Student: The target is an HMA domain-containing protein from Methylobacterium: MRSSGLRVATIPVEGMACLSCAASIKRAVKTIEGVSDAEVDLVRRSLRVSYPPGRTLLLDRVTTAIDGLGYKAGTPVIAP

The starting binder is this nanobody: EVQLVESGGGLVQAGGSLRLSCVASGITLGNGFLAWYRQPPGNERDWVATIVEDLLVYADSVKGRFTVSRDNAKNTLYLQMNSLEPEDTATYYCWDFNYNIWGQGTLVTVSS

Co-folded model of the target and the binder:
Amino acid sequence: MRSSGLRVATIPVEGMACLSCAASIKRAVKTIEGVSDAEVDLVRRSLRVSYPPGRTLLLDRVTTAIDGLGYKAGTPVIAP
Amino acid sequence: EVQLVESGGGLVQAGGSLRLSCVASGITLGNGFLAWYRQPPGNERDWVATIVEDLLVYADSVKGRFTVSRDNAKNTLYLQMNSLEPEDTATYYCWDFNYNIWGQGTLVTVSS
Repeated sequence: MRSSGLRVATIPVEGMACLSCAASIKRAVKTIEGVSDAEVDLVRRSLRVSYPPGRTLLLDRVTTAIDGLGYKAGTPVIAP
Repeated sequence: EVQLVESGGGLVQAGGSLRLSCVASGITLGNGFLAWYRQPPGNERDWVATIVEDLLVYADSVKGRFTVSRDNAKNTLYLQMNSLEPEDTATYYCWDFNYNIWGQGTLVTVSS
């Protein structure tokens, strides 16, 4: 079961080097209104976020949340 | 208006303990995304600890010494600080992610 029409962005995360770090980030980001899904890629040290189109400020809130967990968010890259 | 007010700071000897409070008005803290930061004299604001629902995350420098908790009946966020060290000297701020608001801070001075 998959949602069509969602946007996907990938956000680099500095300091994310372990499973417990990844779990904390994933859990916190999922509490943000408008986030449809969040998955961590430990190999690339990044977070993939799915969200509805038209939520242009959502990625700023996601990066702020990552920073608010003591990590450092990089510039989001929005998938085509 | 929406406001966060920190209190409980003061002068304490190294090895001592303090409990900081952050009382919210105009908003309900609930299970929200809340954090403590600190700003040492002459330095930038550093992250200390975060609570989101029942998730607790601490900076490495404070793990095992500091504990975050909240009391929803009092609409208050707490920071229990034990085994204090001179490098913990700072102004401590609470921050609410959803409203993106900060308190005005409470000063903690740890003497050696």

Where do they meet?

Tutor: On a mostly helical target surface, with Arg27 and Arg61 flanking a largely nonpolar patch of Ile32, Thr64, Ala65, Gly68 and Leu69. All structures and binding outcomes here are computed, and none has been measured. Numbering is sequential along each chain, not by an antibody scheme, and mutations are always the binder's.

Student: In CDR3, Phe97 rests against target Ile32, Arg61, Thr64 and Ala65, and Asn98 hydrogen-bonds to Arg61. Is Phe97 to Tyr with Asn98 to Arg predicted to be affinity-enhancing, affinity-reducing or neutral?

Tutor: Neutral, by prediction, so the starting sequence remains our working design. Tyr97 keeps the same neighbors, and both new residues hydrogen-bond with target Arg61, apparently for no net gain.

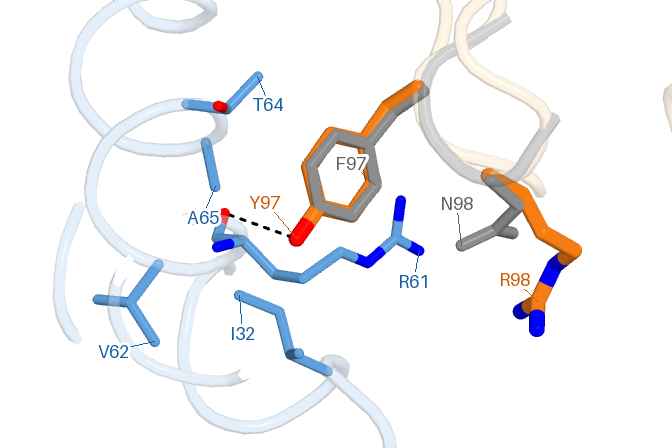
Phe97 to Tyr and Asn98 to Arg, old side chains gray and new orange, with target Ile32, Arg61, Thr64 and Ala65 in blue. The close-ups each come from a single predicted structure, whose polar contacts are dashed; a bond that most other predictions lack is treated as absent in the text.

Student: Does Phe97 to Leu, at that same four-residue patch, impair predicted binding?

Tutor: Yes, predicted binding is impaired. Leucine reaches target Ile32 and Arg61 but loses Thr64 and Ala65, probably because it lacks the ring's breadth.

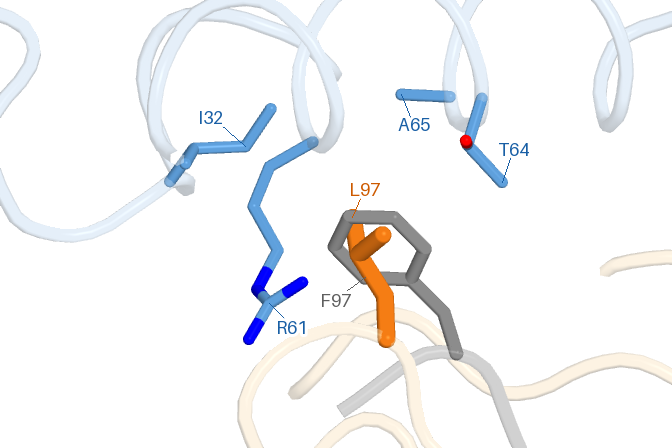
Phe97 to Leu, with target Ile32, Arg61, Thr64 and Ala65.

Student: Phe33, in CDR1, lies against target Ala65, Gly68 and Leu69. What would you expect from Phe33 to Pro?

Tutor: Much weaker binding is predicted. No reliable docking emerges. Proline removes the aromatic ring and constrains the backbone, and either could be responsible.

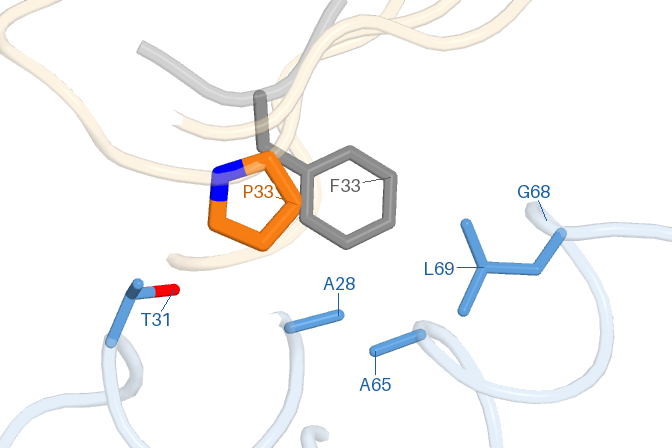
Phe33 to Pro, with target Ala65, Gly68 and Leu69.

Student: Asp54, in CDR2, forms a salt bridge with target Arg27. Is Asp54 to Tyr, together with Phe33 to Trp on the nonpolar patch, an upgrade?

Tutor: No, a large predicted downgrade, with no dependable placement on the target. Tryptophan may be too bulky and tyrosine lacks the negative charge, but their effects can't be separated.

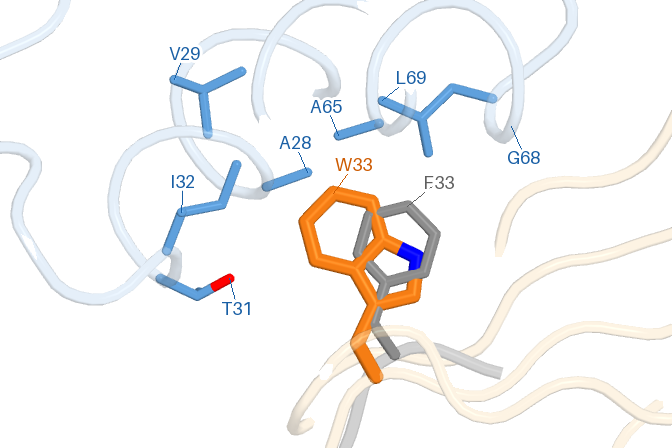
Phe33 to Trp, with target Ala28, Ile32, Ala65 and Leu69.

Student: Binder Glu53 also pairs with target Arg27. Would Glu53 to Leu be expected to bind less well than the working design?

Tutor: Yes, weaker binding is predicted. Leucine touches target Thr31, which seems a poor trade for a salt bridge.

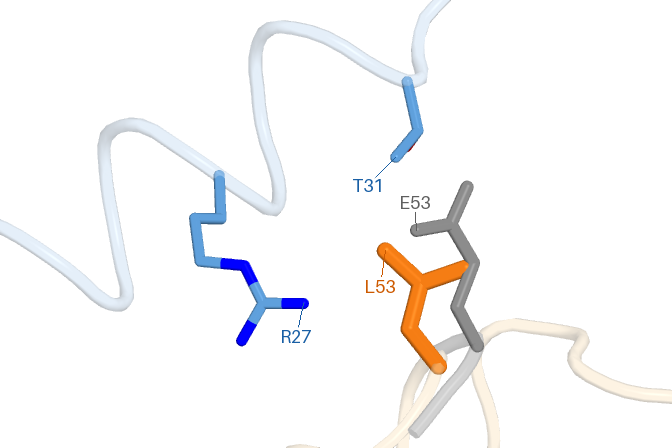
Glu53 to Leu, with target Arg27 and Thr31.

Student: Thr50, in CDR2, hydrogen-bonds to the backbone of target Gly68 and touches Leu69. How would you classify Thr50 to Ala with Phe97 to Thr, replacing the ring beside target Thr64?

Tutor: Strongly affinity-reducing in the prediction, which yields no convincing complex. Losing a hydrogen-bonding hydroxyl and a broad ring together probably removes too much support.

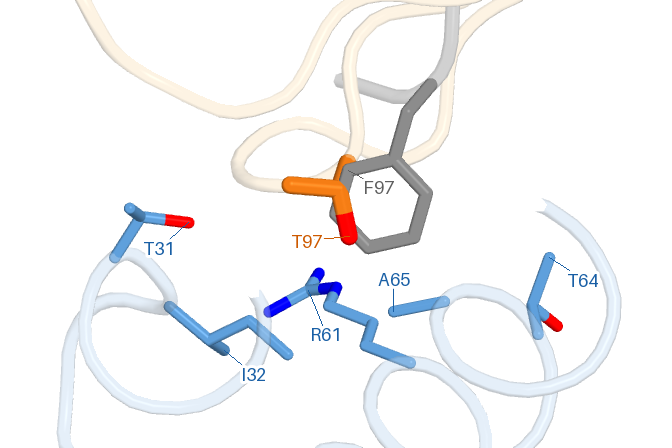
Phe97 to Thr, with target Ile32, Arg61, Thr64 and Ala65.

Student: In CDR3, Trp95 touches target Thr64, and Asn98 hydrogen-bonds to target Arg61. Does Trp95 to Phe with Asn98 to Arg impair modelled binding?

Tutor: No, it improves predicted binding, and this mutant becomes the working design. The binder shifts, leaving Phe95 without a steady contact. Arg98 lies against target Thr31, while its backbone hydrogen-bonds to Arg61 and the backbone of Glu33. Binder Phe33 gains target Ile32 but leaves Gly68, and framework Trp47 moves from target Leu69 and Gly70 to Gly68. The smaller ring may permit this repositioning, though this comparison isolates neither mutation.

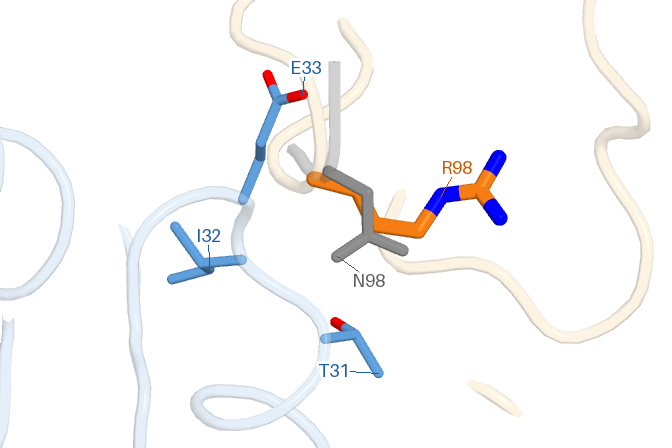
Asn98 to Arg, with target Thr31, Ile32 and Glu33, the old binder overlaid on the new pose.

Student: Now Val57, in CDR2, touches target Leu69, while Phe97 covers target Thr64 and Ala65 and bonds to Arg61 through its backbone. What would you expect from Val57 to Ala with Phe97 to Leu?

Tutor: The predicted result is weaker binding. Both replacements still reach the target, but binder Arg98 loses target Thr31 and Glu33, and binder Phe33 loses Ile32. The cost may lie in those indirect losses.

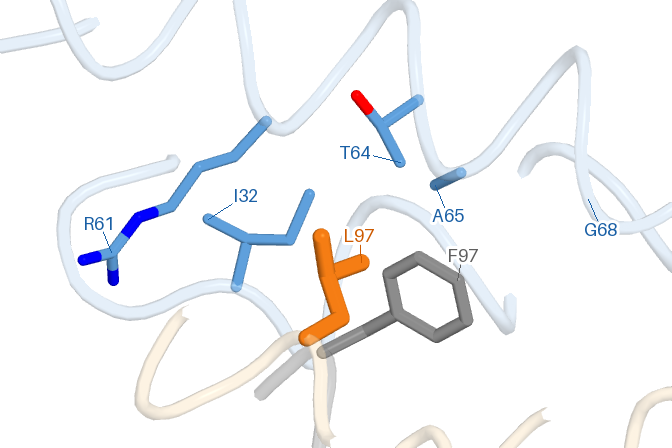
Phe97 to Leu, with target Ile32, Arg61, Thr64 and Ala65.

Student: Phe33 now sits among target Ala28, Ile32, Ala65 and Leu69. Is Phe33 to Tyr an upgrade?

Tutor: No, a steep computed downgrade, with no trustworthy bound arrangement. Tyrosine adds only a hydroxyl, but this nonpolar pocket probably offers it neither room nor a good hydrogen-bond partner.

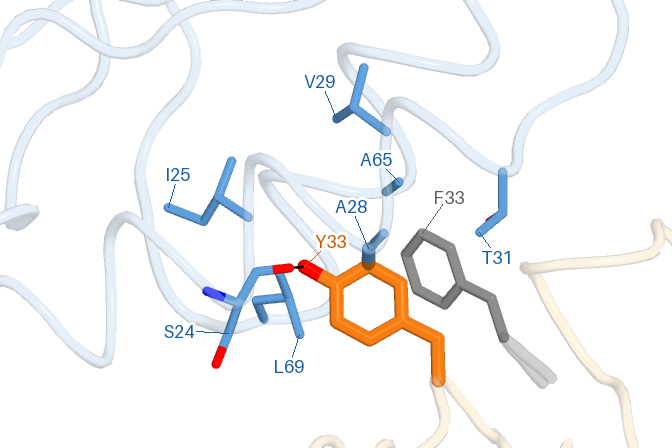
Phe33 to Tyr, with target Ala28, Val29, Ala65 and Leu69.

Student: Asn100, in CDR3, touches target Arg61. Would Asn100 to Arg, with Phe33 to Ile in that pocket, be expected to bind less well?

Tutor: Yes, far weaker binding is predicted, and the binder's position becomes uncertain. Branched isoleucine may fit poorly, and arginine may repel target Arg61.

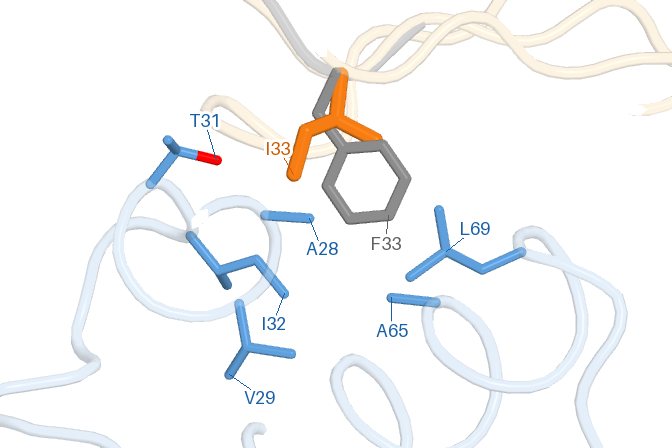
Phe33 to Ile, with target Ala28, Ile32, Ala65 and Leu69, the mutant overlaid on the earlier design's pose.

Student: Val57 meets target Leu69, and Arg98 meets target Thr31, Glu33 and Arg61. How would you classify Val57 to Pro with Arg98 to Leu?

Tutor: Sharply affinity-reducing, as modelled, with no credible docking to inspect. Proline could distort the CDR2 backbone, and leucine could be a poor substitute for a long, charged side chain.

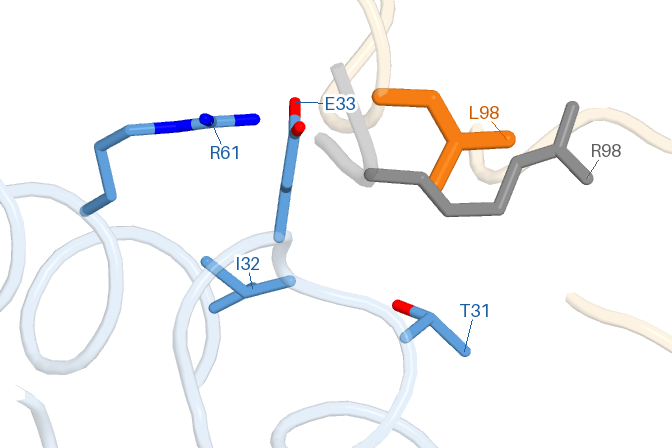
Arg98 to Leu, with target Thr31, Ile32, Glu33 and Arg61.

Student: Phe97 still contacts target Arg61, Thr64 and Ala65. Does Phe97 to Tyr alone impair computed binding?

Tutor: No, predicted binding improves, and Tyr97 joins the working design. Its contacts are unchanged, so they don't explain the gain. This design differs from our first, neutral mutant only by Phe95, which suggests that residue helps indirectly.

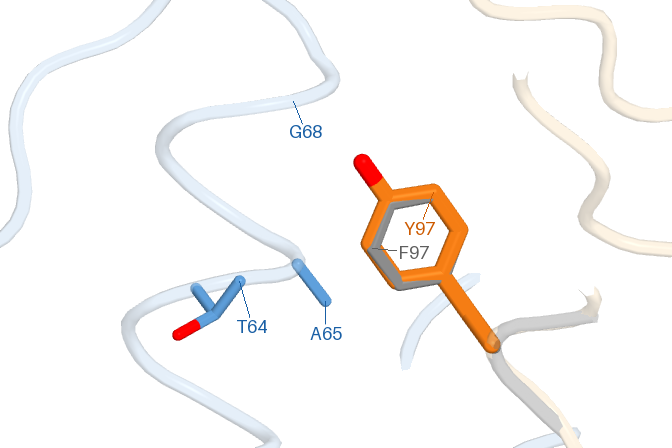
Phe97 to Tyr, with target Thr64, Ala65 and Gly68.

Student: Binder Thr28, in CDR1, has no lasting target contact, and Val52, in CDR2, touches target Ala28. What would you expect from Thr28 to Asn with Val52 to Phe?

Tutor: Stronger binding is predicted, and both are carried forward. Phe52 spreads across target Arg27, Ala28 and Thr31, while binder Asn28 still has no steady partner. The wider packing is a plausible reason, although neither mutation appears alone.

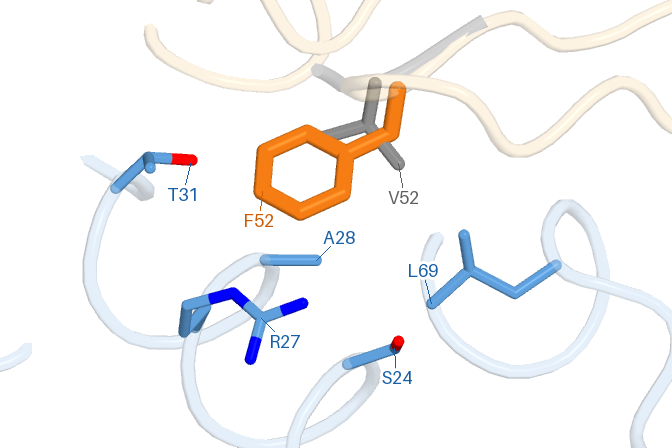
Val52 to Phe, with target Arg27, Ala28 and Thr31.

Student: Arg98 touches target Thr31 and bonds to Glu33 and Arg61, and Asn100 touches Arg61 too. Is Arg98 to Gln with Asn100 to Phe an upgrade?

Tutor: No, more of a predicted sidegrade, so the working design stands. Gln98 keeps only the backbone bond with target Glu33, while Phe100 reaches target Thr64 as well as Arg61. Gains and losses may cancel.

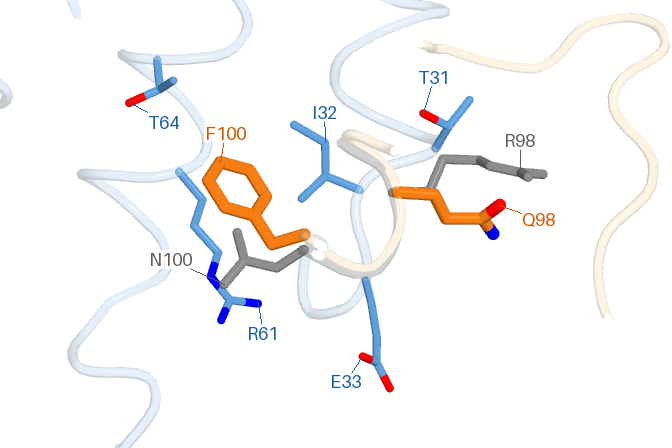
Arg98 to Gln and Asn100 to Phe, with target Thr31, Glu33, Arg61 and Thr64.

Student: Starting from those same arginine contacts, would Arg98 to Tyr be expected to bind less well?

Tutor: Yes, much weaker binding is predicted. Tyrosine lies against target Thr31 and Ile32, but the backbone bond with target Glu33 disappears, as does binder Tyr99's contact there. The rigid ring may displace the loop.

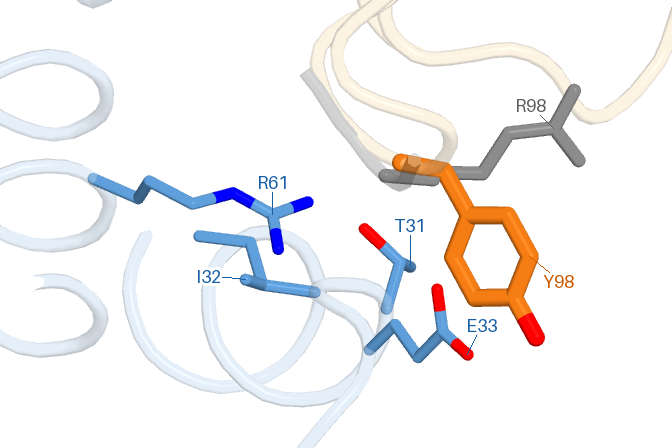
Arg98 to Tyr, with target Thr31, Ile32, Glu33 and Arg61.

Student: How would you classify Arg98 to Gln by itself, beside target Thr31, Glu33 and Arg61?

Tutor: Affinity-reducing, by prediction. Glutamine keeps those contacts and adds a hydrogen bond to target Thr31's backbone, but binder Phe33 loses target Ile32. Removing the positive charge near target Glu33 may also matter. Phe100 apparently compensates in the earlier pair.

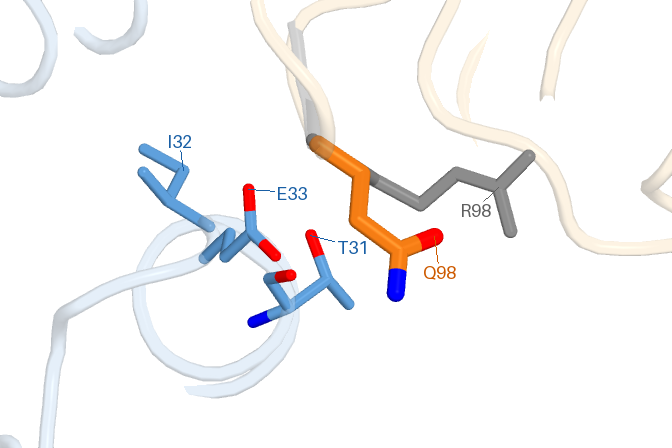
Arg98 to Gln, with target Thr31, Ile32 and Glu33.

Student: Does Arg98 to Gly, removing the side chain that touches target Thr31, impair predicted binding?

Tutor: Yes, modelled binding is impaired. Both backbone bonds survive, but the Thr31 contact goes, and binder Phe33 and Tyr99 lose target Ile32 and Glu33, respectively. Glycine may leave the loop too flexible.

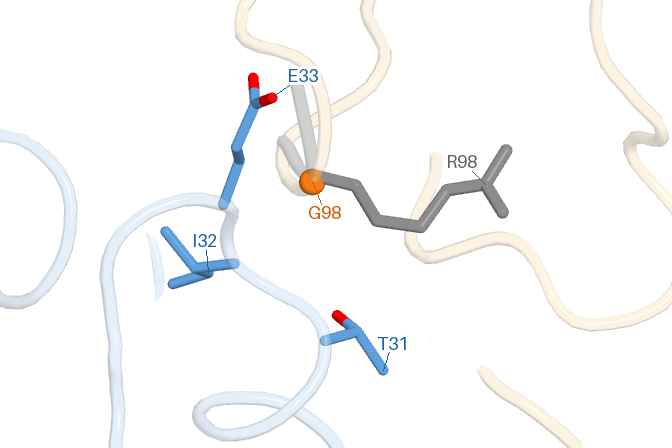
Arg98 to Gly, with target Thr31, Ile32 and Glu33.

Student: Phe33 contacts target Ala28, Ile32, Ala65 and Leu69, and Tyr97 covers target Thr64 and Ala65. What would you expect from Phe33 to Leu with Tyr97 to Phe?

Tutor: Weaker binding, as modelled. Leu33 reaches only target Ala28 and Leu69, while Phe97 keeps tyrosine's contacts. An underfilled pocket and the reversal of an earlier gain could both contribute.

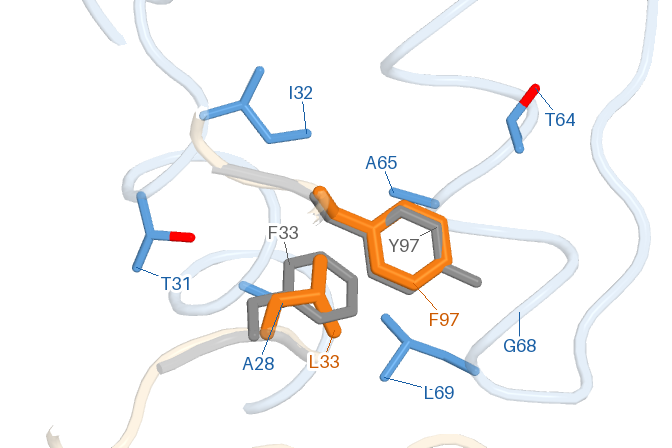
Phe33 to Leu and Tyr97 to Phe, with target Ala28, Ile32, Thr64, Ala65 and Leu69.

Student: Which design comes out best?

Tutor: The one carrying Thr28 to Asn, Val52 to Phe, Trp95 to Phe, Phe97 to Tyr and Asn98 to Arg. It is predicted to bind far better than the start, with a confidently modelled interface. Its sequence is: EVQLVESGGGLVQAGGSLRLSCVASGINLGNGFLAWYRQPPGNERDWVATIFEDLLVYADSVKGRFTVSRDNAKNTLYLQMNSLEPEDTATYYCFDYRYNIWGQGTLVTVSS

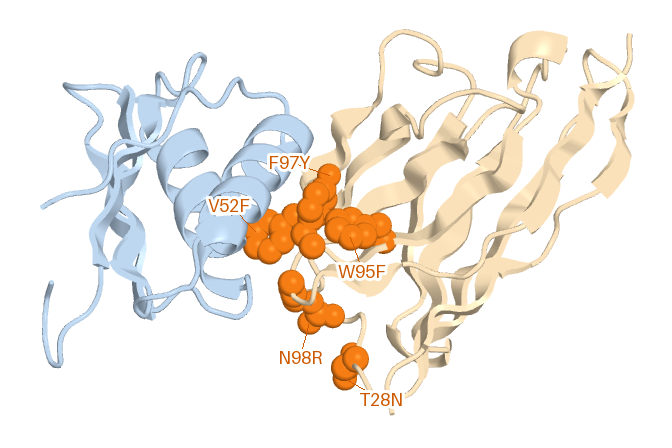
The final complex, target pale blue and binder pale orange, with side chains that differ from the start as orange spheres.

Student: So what does this target want from a binder?

Tutor: The predictions favor phenylalanine at binder position 33, in the nonpolar pocket of target Ala28, Ile32, Ala65 and Leu69. Around it, they favor Tyr97 over target Thr64 and Ala65, an acidic Glu53 facing target Arg27, and Arg98 along target Thr31 with its backbone bonded to Glu33. The best design also has a broad ring at 52, the smaller Phe95, and Thr50's hydrogen bond to target Gly68, though the evidence for these comes from paired mutations.

They disfavor every replacement tried for Phe33, alone or paired, along with smaller nonaromatic residues at 97, loss of the Glu53 salt bridge, and tyrosine, glycine or glutamine alone in place of Arg98.